# Fitting a Minibinder to a Sphingobacterium DUF2383 Protein

A lone tryptophan sits in the helical surface considered here, part of a DUF2383 domain-containing protein from Sphingobacterium. Facing this target is a 64-residue minibinder with two helices.

Target sequence: MQQSTREPLDILHDLVEINNDRIEGYSKAIELLPGGQHTDLRSIFEKYRDQSADFKTEIAPLVLQIGQDLTDHTRLSGKIFRAWMSLKSTFSSADRLNVLELAEQGEEEFDKVYQNFLENEIGEDNPIREMLLRQSQEQKAAYDHIKILHDNAKVNV

Starting binder: SEESEEEKERRKRRLRRMILRLEIILSILDVAEKFASEEGKEEIEEIKEEIREAIEELREELAQ

Predicted complex (target, then binder):
């Protein structure tokens, strides 16, 4: 009895969309940094944005261009767009500490998503498990790095 | 749609995925609100309410 063979495809689709969100989140974090300042953070955020783009490239061959559901894009796109644009209202002046706290929160949520898939959605024998483990470990390392930067910024305030 | 349990389950998974993405964005906006000006807090709260309404609509669909 072959059942639920679509569950791996659903998980892969979820991962594409979550990595799209991570890319957009880092792009907005970069926009929040004042021009000419915090070039170390800008480089780090670009690295982790690109990490999510690389994760999507690894997933793409496995999903075979499963037709994107245009309904999802239409229903959410305006709300998500306005949410990201509202981050500009967090500025009266650029703040390294605040941008790091936003990035840390985002990475914490993405870590939870990967951990949930590994613990609750992917069986030990599933062929995508090795890819998910590696992506999870790379994303966790990014989260840990951002956390250290945020902790250091708090000490030097 | 009206035809199969598979189609119903796929629709429910899609709805859950949409809710998950919106909940992540709410979490990020909670942090942004802490640092926003008074004007920014008002704008962020309006957007958060729109997102909560969207989640509620999706949960109603999920129950069907």
């Amino acid at each position: 009895m072959q059942q639920s063979t679509r569950e791996p495809l659903d998980i892969l689709h979820d991962l594409v969309e979550i990595n799209n969100d991570r890319i957009e989140g880092y792009s907005k974090a970069i926009e929040l940094l004042p021009g000419g300042q915090h070039t170390d953070l800008r480089s780090i955020f670009e690295k982790y944005r690109d990490q999510s783009a690389d994760f999507k490239t690894e997933i793409a061959p496995l999903v075979l261009q499963i037709g994107q559901d245009l309904t999802d894009h239409t229903r959410l796109s305006g709300k998500i767009f306005r949410a990201w644009m509202s981050l500009k209202s967090t500025f009266s002046s650029a703040d390294r500490l605040n941008v790091l706290e936003l990035a840390e929160q985002g990475e914490e949520e993405f870590d939870k998503v990967y951990q949930n898939f590994l613990e609750n959605e992917i069986g030990e024998d599933n062929p995508i498990r090795e890819m998910l483990l590696r992506q999870s470990q790379e994303q966790k390392a990014a989260y840990d790095h951002i956390k250290i930067l945020h902790d250091n910024a708090k000490v030097n305030v | 749609s009206e035809e199969s349990e598979e189609e119903k389950e796929r629709r429910k998974r899609r709805l859950r995925r949409m809710i998950l993405r919106l909940e992540i964005i709410l979490s990020i906006l909670d942090v942004a609100e802490k640092f926003a000006s008074e004007e920014g807090k008002e704008e962020i709260e309006e957007i958060k309410e729109e997102i909560r309404e969207a989640i509620e609509e999706l949960r109603e669909e999920l129950a069907q």

All structures and binding outcomes here come from computational prediction, not from experiment. Each round mutates the incumbent, the best design so far. Residues belong to the binder unless assigned to the target.

## Round 1

Q: What do Arg21Lys and Leu22Phe, neighbours in helix 1, do to the starting design?

A: Predicted affinity decreases sharply. Arg21 forms salt bridges with target Glu17 and Asp21, and Leu22 rests on target Leu76, but the variant cannot be placed reliably. Lysine's shorter reach or phenylalanine's bulk could be responsible.

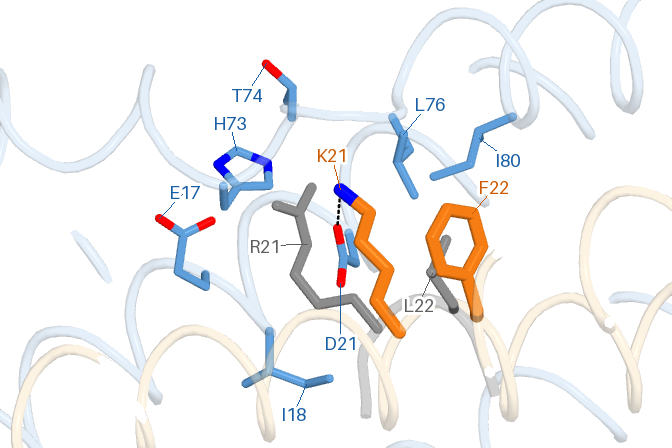
Arg21Lys and Leu22Phe, with old side chains gray, new ones orange, and target residues including Glu17, Asp21 and Leu76 blue. Here and below, any dashes link polar atoms that lie close in one sampled model; only those that persist from model to model count as bonds in the text.

## Round 2

Q: How does Ser27Gly, in helix 1, fare?

A: It is predicted to be harmful. Serine hydrogen-bonds to target Glu109, whereas glycine only grazes target Gln105. Losing the hydroxyl may matter, as may glycine's tendency to loosen helices.

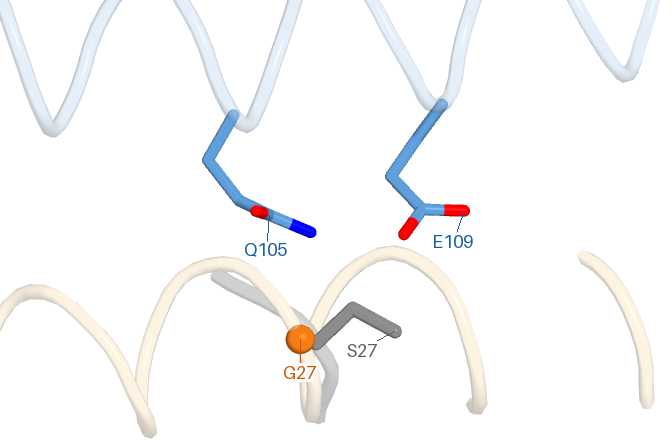
Ser27Gly beside target Gln105 and Glu109.

## Round 3

Q: What follows from Glu6Lys with Arg21Tyr, both in helix 1?

A: The pair greatly underperforms in silico, and no dependable binding arrangement emerges. Glu6 has no lasting target contact, so suspicion falls on position 21, where neutral tyrosine cannot form arginine's salt bridges.

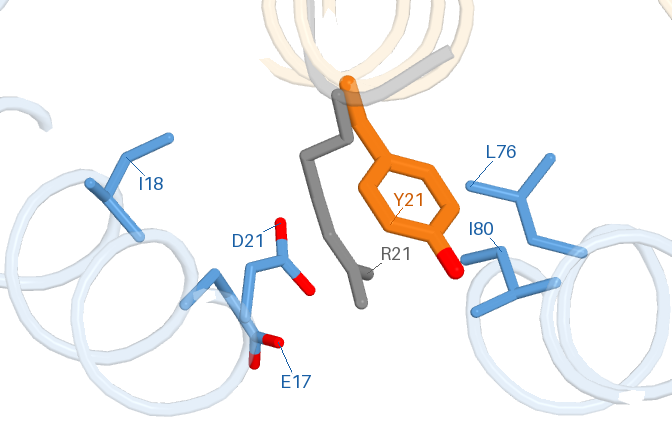
Arg21Tyr laid onto the earlier design's pose, near target Glu17, Ile18 and Asp21.

## Round 4

Q: Helix 2 receives Glu43Ile and Glu50Gln. What is the result?

A: The variant is predicted to bind better and becomes the incumbent. Position 43 brushes target Ser86 before and after, while Gln50 gives up a salt bridge to target Arg82. These local changes do not explain the gain. Elsewhere, Phe35 picks up contact with target Thr90 and a backbone hydrogen bond to target Ser93, so the binder may settle differently. Neither mutation can be credited alone.

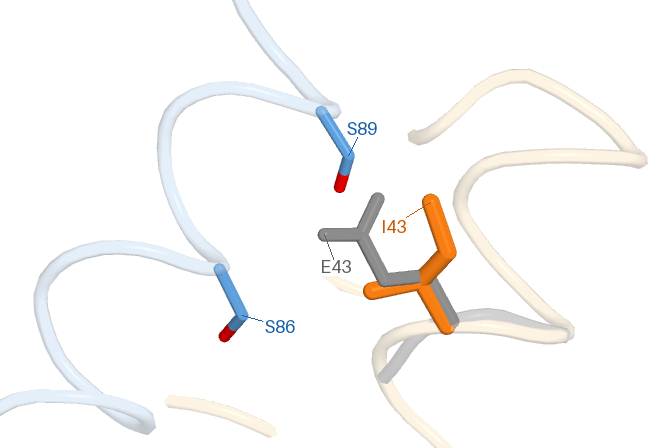
Glu43Ile near target Ser86 and Ser89.

## Round 5

Q: How do Arg14Ile and Leu20Phe in helix 1 compare with the incumbent?

A: They are far inferior by the score. Position 14 has no steady partner in either design, and Phe20 meets target Val113 just as leucine does, so the cause is unclear. The bulkier ring may shift the helix, since Ser27 loses its hydrogen bond to target Glu109 and Phe35 loses its bond to target Ser93.

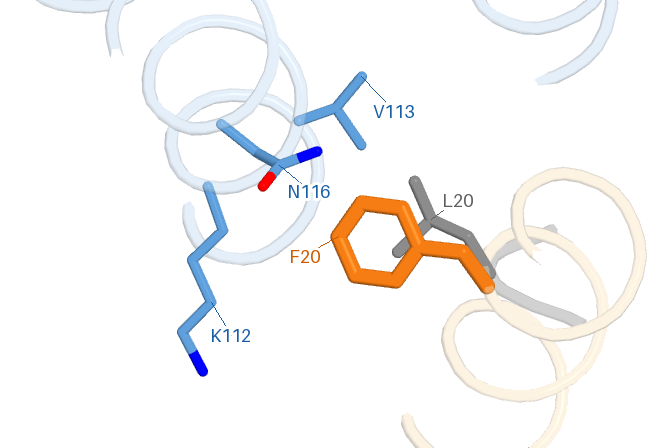
Leu20Phe with target Lys112, Val113 and Asn116.

## Round 6

Q: What happens with Arg21Leu alone, in helix 1?

A: The design is predicted to bind much worse. Arg21 lies against target Glu17 and Ile18 and pairs with the charges of target Glu17 and Asp21. With leucine, no trustworthy placement is found. This mutation isolates position 21 and suggests that a hydrophobic side chain cannot replace a long, positive one here.

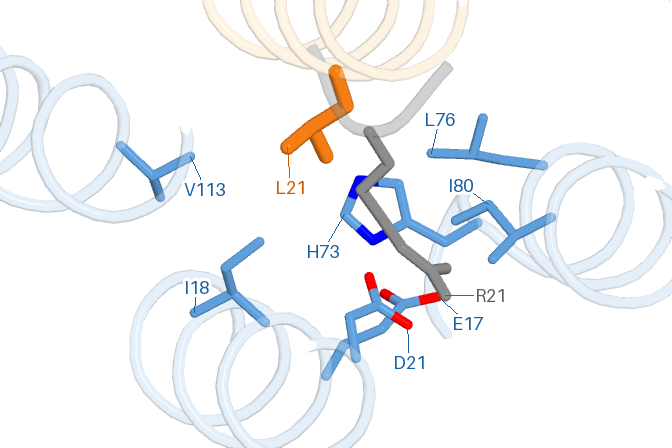
Arg21Leu among target Glu17, Ile18, Asp21 and Ile80.

## Round 7

Q: What does Arg21Tyr do alongside Val31Ala, further along helix 1?

A: Predicted affinity decreases steeply, and the complex has no reliable geometry. Alanine shortens a side chain that nestles against target Glu101, Leu102 and Gln105. Its effect cannot be separated out, because losing Arg21 could be enough to explain the drop.

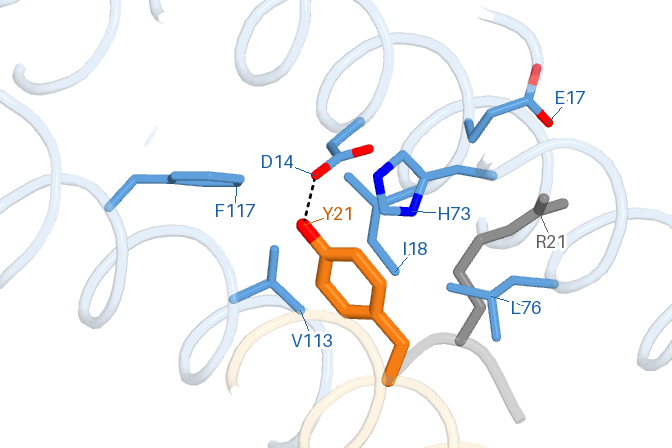
Arg21Tyr near target Asp14, Glu17, Ile18 and Leu76.

## Round 8

Q: How does the design respond to Ile51Ala and Glu61Pro in helix 2?

A: It underperforms in silico. Ile51's faint contact with target Ala83 disappears, as does Glu61's salt bridge to target Arg75. Proline lacks a backbone amide hydrogen and may also fray the end of the helix.

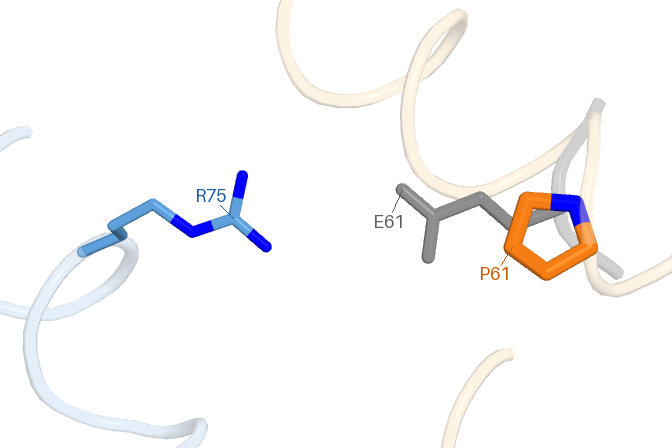
Glu61Pro and target Arg75.

## Round 9

Q: What is the effect of Arg17Phe in helix 1?

A: Predicted affinity increases, and Phe17 is carried forward. Arginine forms salt bridges with target Asp14 and Glu17. Phenylalanine still touches target Asp14 but also reaches target Ile18, Val113 and Phe117, while Arg13 takes over the salt bridge to target Asp14. Covering this hydrophobic patch plausibly outweighs the losses, which include Ser27's hydrogen bond to target Glu109.

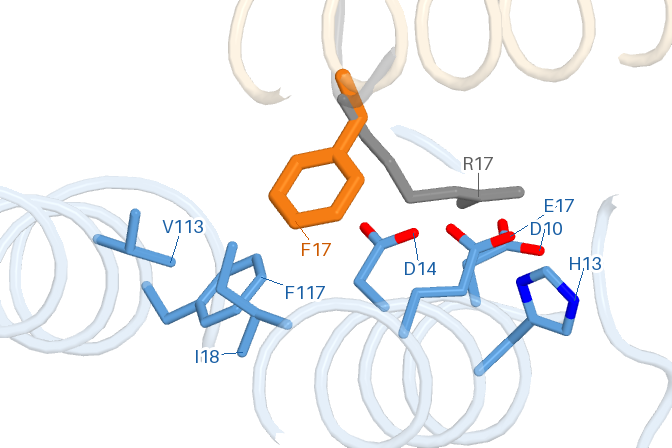
Arg17Phe with target Asp14, Ile18, Val113 and Phe117.

## Round 10

Q: Where do Phe17Arg and Ile28Phe, both in helix 1, leave the design?

A: Together they are predicted to be very harmful. Arg17 pairs with target Asp14 and Glu121 but lets go of target Ile18 and Val113. Phe28 stays on the target's tryptophan, Trp84, and trades target Gly106 for target Leu87 and Leu102. Undoing round 9 probably costs something, and the ring at 28 may fit less well than isoleucine.

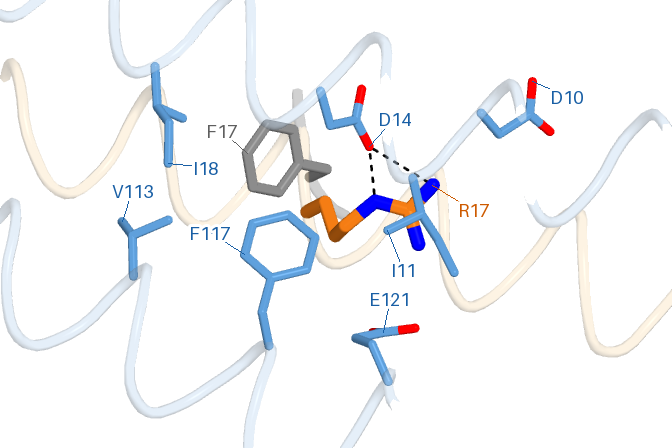
Phe17Arg near target Asp14, Phe117 and Glu121.

## Round 11

Q: What comes of Ala36Asp, in the loop between the helices?

A: It is predicted to be harmless but no improvement, so the incumbent stays. Alanine only skims target Thr90, whereas aspartate hydrogen-bonds to it and touches target Phe91. Ile44 loses its own contact with target Thr90, perhaps cancelling the gain.

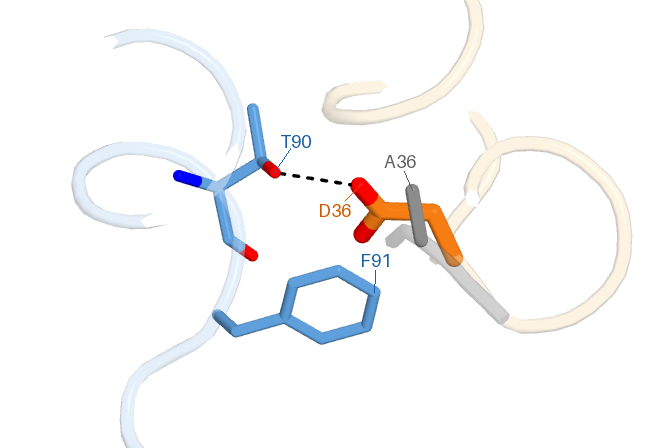
Ala36Asp beside target Thr90 and Phe91.

## Round 12

Q: What about Ala36Leu with Ser37His, in the same loop?

A: Predicted affinity is about the same, and neither is kept. Leu36 leans on target Thr90 and Phe91, while His37 loses serine's light touch on target Thr90 and Ser92. The loop appears to tolerate varied chemistry.

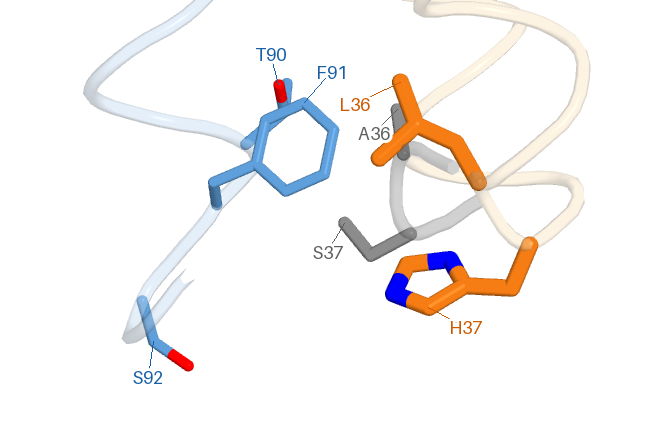
Ala36Leu and Ser37His with target Thr90, Phe91 and Ser92.

## Round 13

Q: How does Glu2Val, near the amino terminus, fare?

A: It is level by the score and is not adopted. Neither side chain keeps contact with the target, which probably explains the indifference.

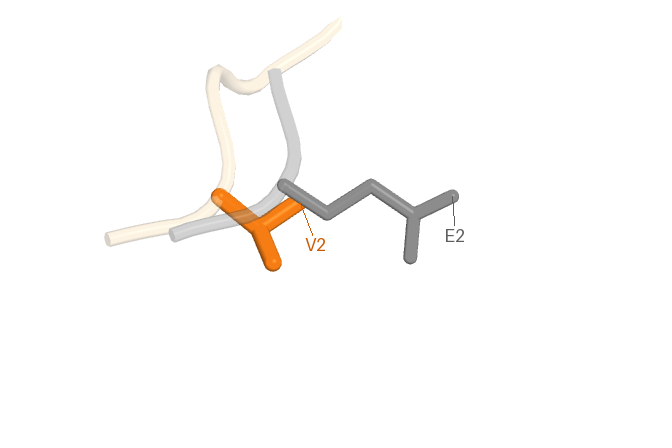
Glu2Val, with no target residue close enough to draw.

## Round 14

Q: Helix 1 receives Leu22Ala and Ile24Ala. What is the result?

A: The variant outperforms the incumbent in silico and replaces it. Ala22 still meets target Leu76, and Ala24 still meets target Glu109. Arg13 gains contact with target Glu121, Arg14 forms a salt bridge with target Asp14, and Phe17 exchanges target Ile18 and Val113 for target Glu17. Smaller side chains may let the helix seat differently, though the share of each mutation is unknown.

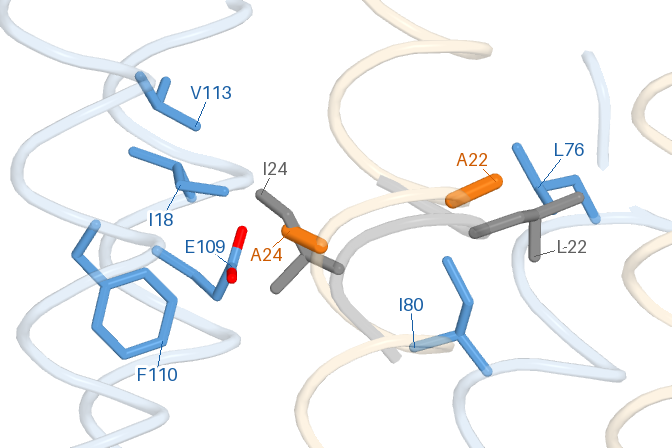
Leu22Ala and Ile24Ala near target Leu76, Ile80 and Glu109.

## Round 15

Q: What do Ala24Ile in helix 1 and Gln50His in helix 2 do together?

A: The variant is predicted to bind worse. Position 24 touches target Glu109 either way, but Arg13 leaves target Glu121 and Phe17 returns to target Ile18, partly reversing round 14. That fits a preference for a small residue at 24. However, His50 also has less contact with target Lys79 than glutamine does, so either mutation could be at fault.

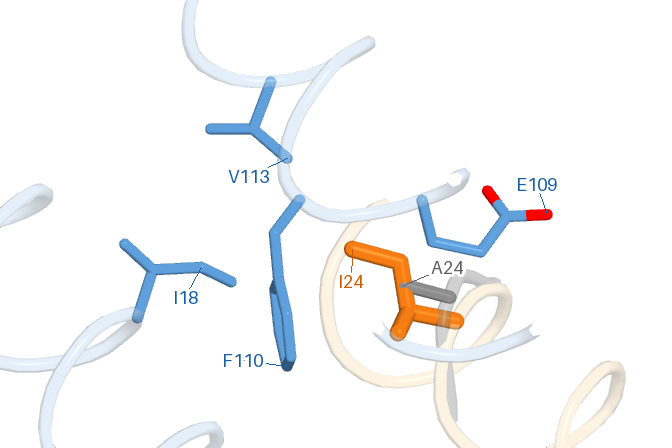
Ala24Ile with target Ile18, Glu109, Phe110 and Val113.

## Round 16

Q: What follows from Arg13Ile and Leu15Gly in helix 1?

A: Predicted affinity decreases. Arg13 lies along target Asp10, Ile11 and Glu121 and forms a salt bridge with target Asp14, all of which isoleucine forfeits. Gly15 gains a backbone hydrogen bond to target His73 where leucine has no steady partner, but it may also weaken the helix.

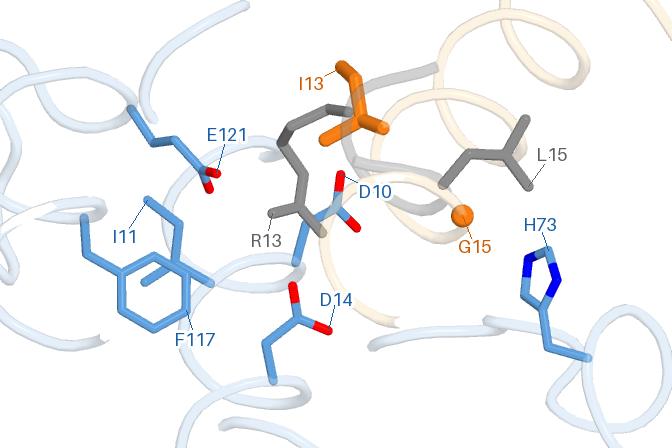
Arg13Ile and Leu15Gly near target Asp10, Asp14, His73 and Glu121.

## Round 17

Q: How do Ile43Gln and Glu57Trp in helix 2 compare with the incumbent?

A: They are inferior by the score. Position 43 swaps packing against target Thr90 for a hydrogen bond to target Ser89. Trp57 rests on target Asp72 and Arg75 but cannot keep glutamate's salt bridge to the latter. Either exchange could account for the decline.

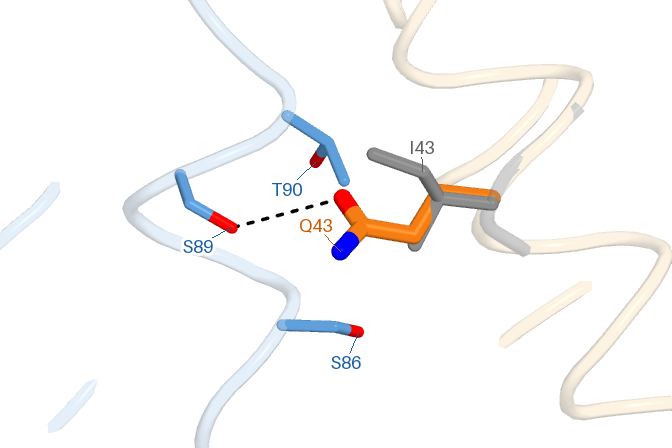
Ile43Gln beside target Ser86, Ser89 and Thr90.

## Round 18

Q: What is the effect of Leu15Ile in helix 1?

A: Predicted binding hardly changes, and the incumbent stays. Neither isomer engages the target steadily. Met18 loses contact with target Leu76, at no evident cost.

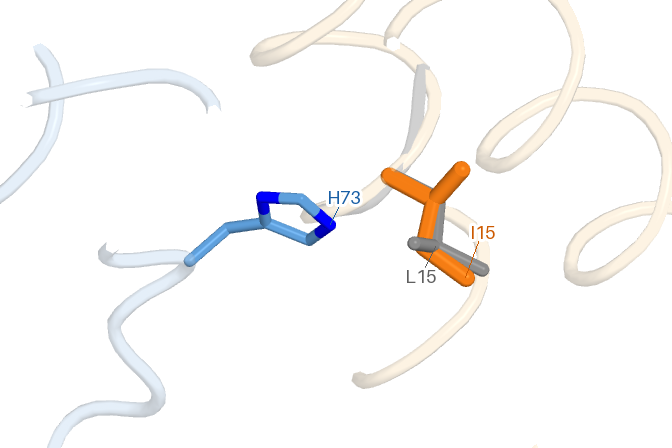
Leu15Ile near target His73.

## Round 19

Q: What happens with Ile43Val in helix 2?

A: It is predicted to be harmless, without any gain, so Ile43 remains. Both branched side chains sit against target Thr90, suggesting that isoleucine's extra carbon adds little.

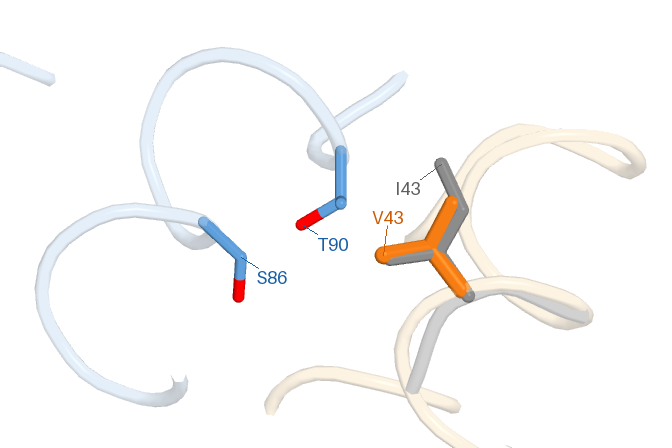
Ile43Val with target Ser86 and Thr90.

## What this target wants

The best design is the one from round 14, which is predicted to bind far better than the start. It carries Arg17Phe, Leu22Ala, Ile24Ala, Glu43Ile and Glu50Gln.

Final binder: SEESEEEKERRKRRLRFMILRAEAILSILDVAEKFASEEGKEIIEEIKEQIREAIEELREELAQ

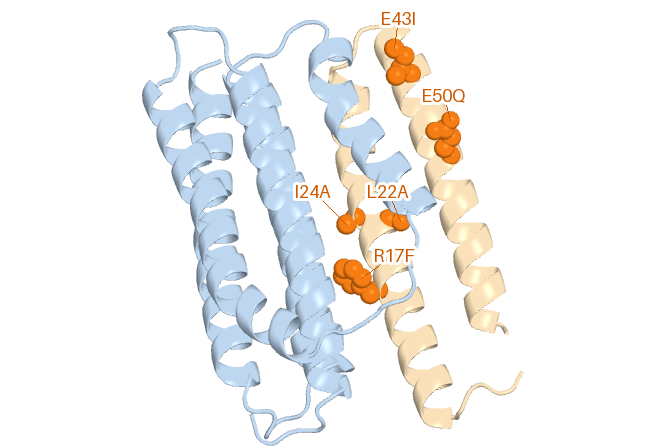
The final complex, with the target pale blue, the binder pale orange, and side chains that differ from the start as orange spheres.

The predictions most clearly favor arginine at position 21, paired with target Asp21. Every variant with lysine, tyrosine or leucine there loses a reliable fit, although only leucine is tested alone. They also favor phenylalanine over arginine at 17, beside target Phe117, while Arg10, Arg13 and Arg14 meet the target's acidic Asp10, Asp14 and Glu17.

Further along helix 1, the modelled interface places Ile25 and Ile28 on target Trp84, Val31 on target Leu102 and Phe35 on target Phe91, though none of these is mutated in isolation. Serine is favored over glycine at 27, opposite target Glu109.

Paired mutations give less certain support to alanines at 22 and 24, glutamine at 50, a branched hydrophobic residue at 43, and glutamate near target Arg75. The predictions argue against replacing Arg21 and, more tentatively, against aromatic bulk at 20 or 28 and glycine or proline within the helices. The changes tried at positions 2, 36 and 37 make little predicted difference.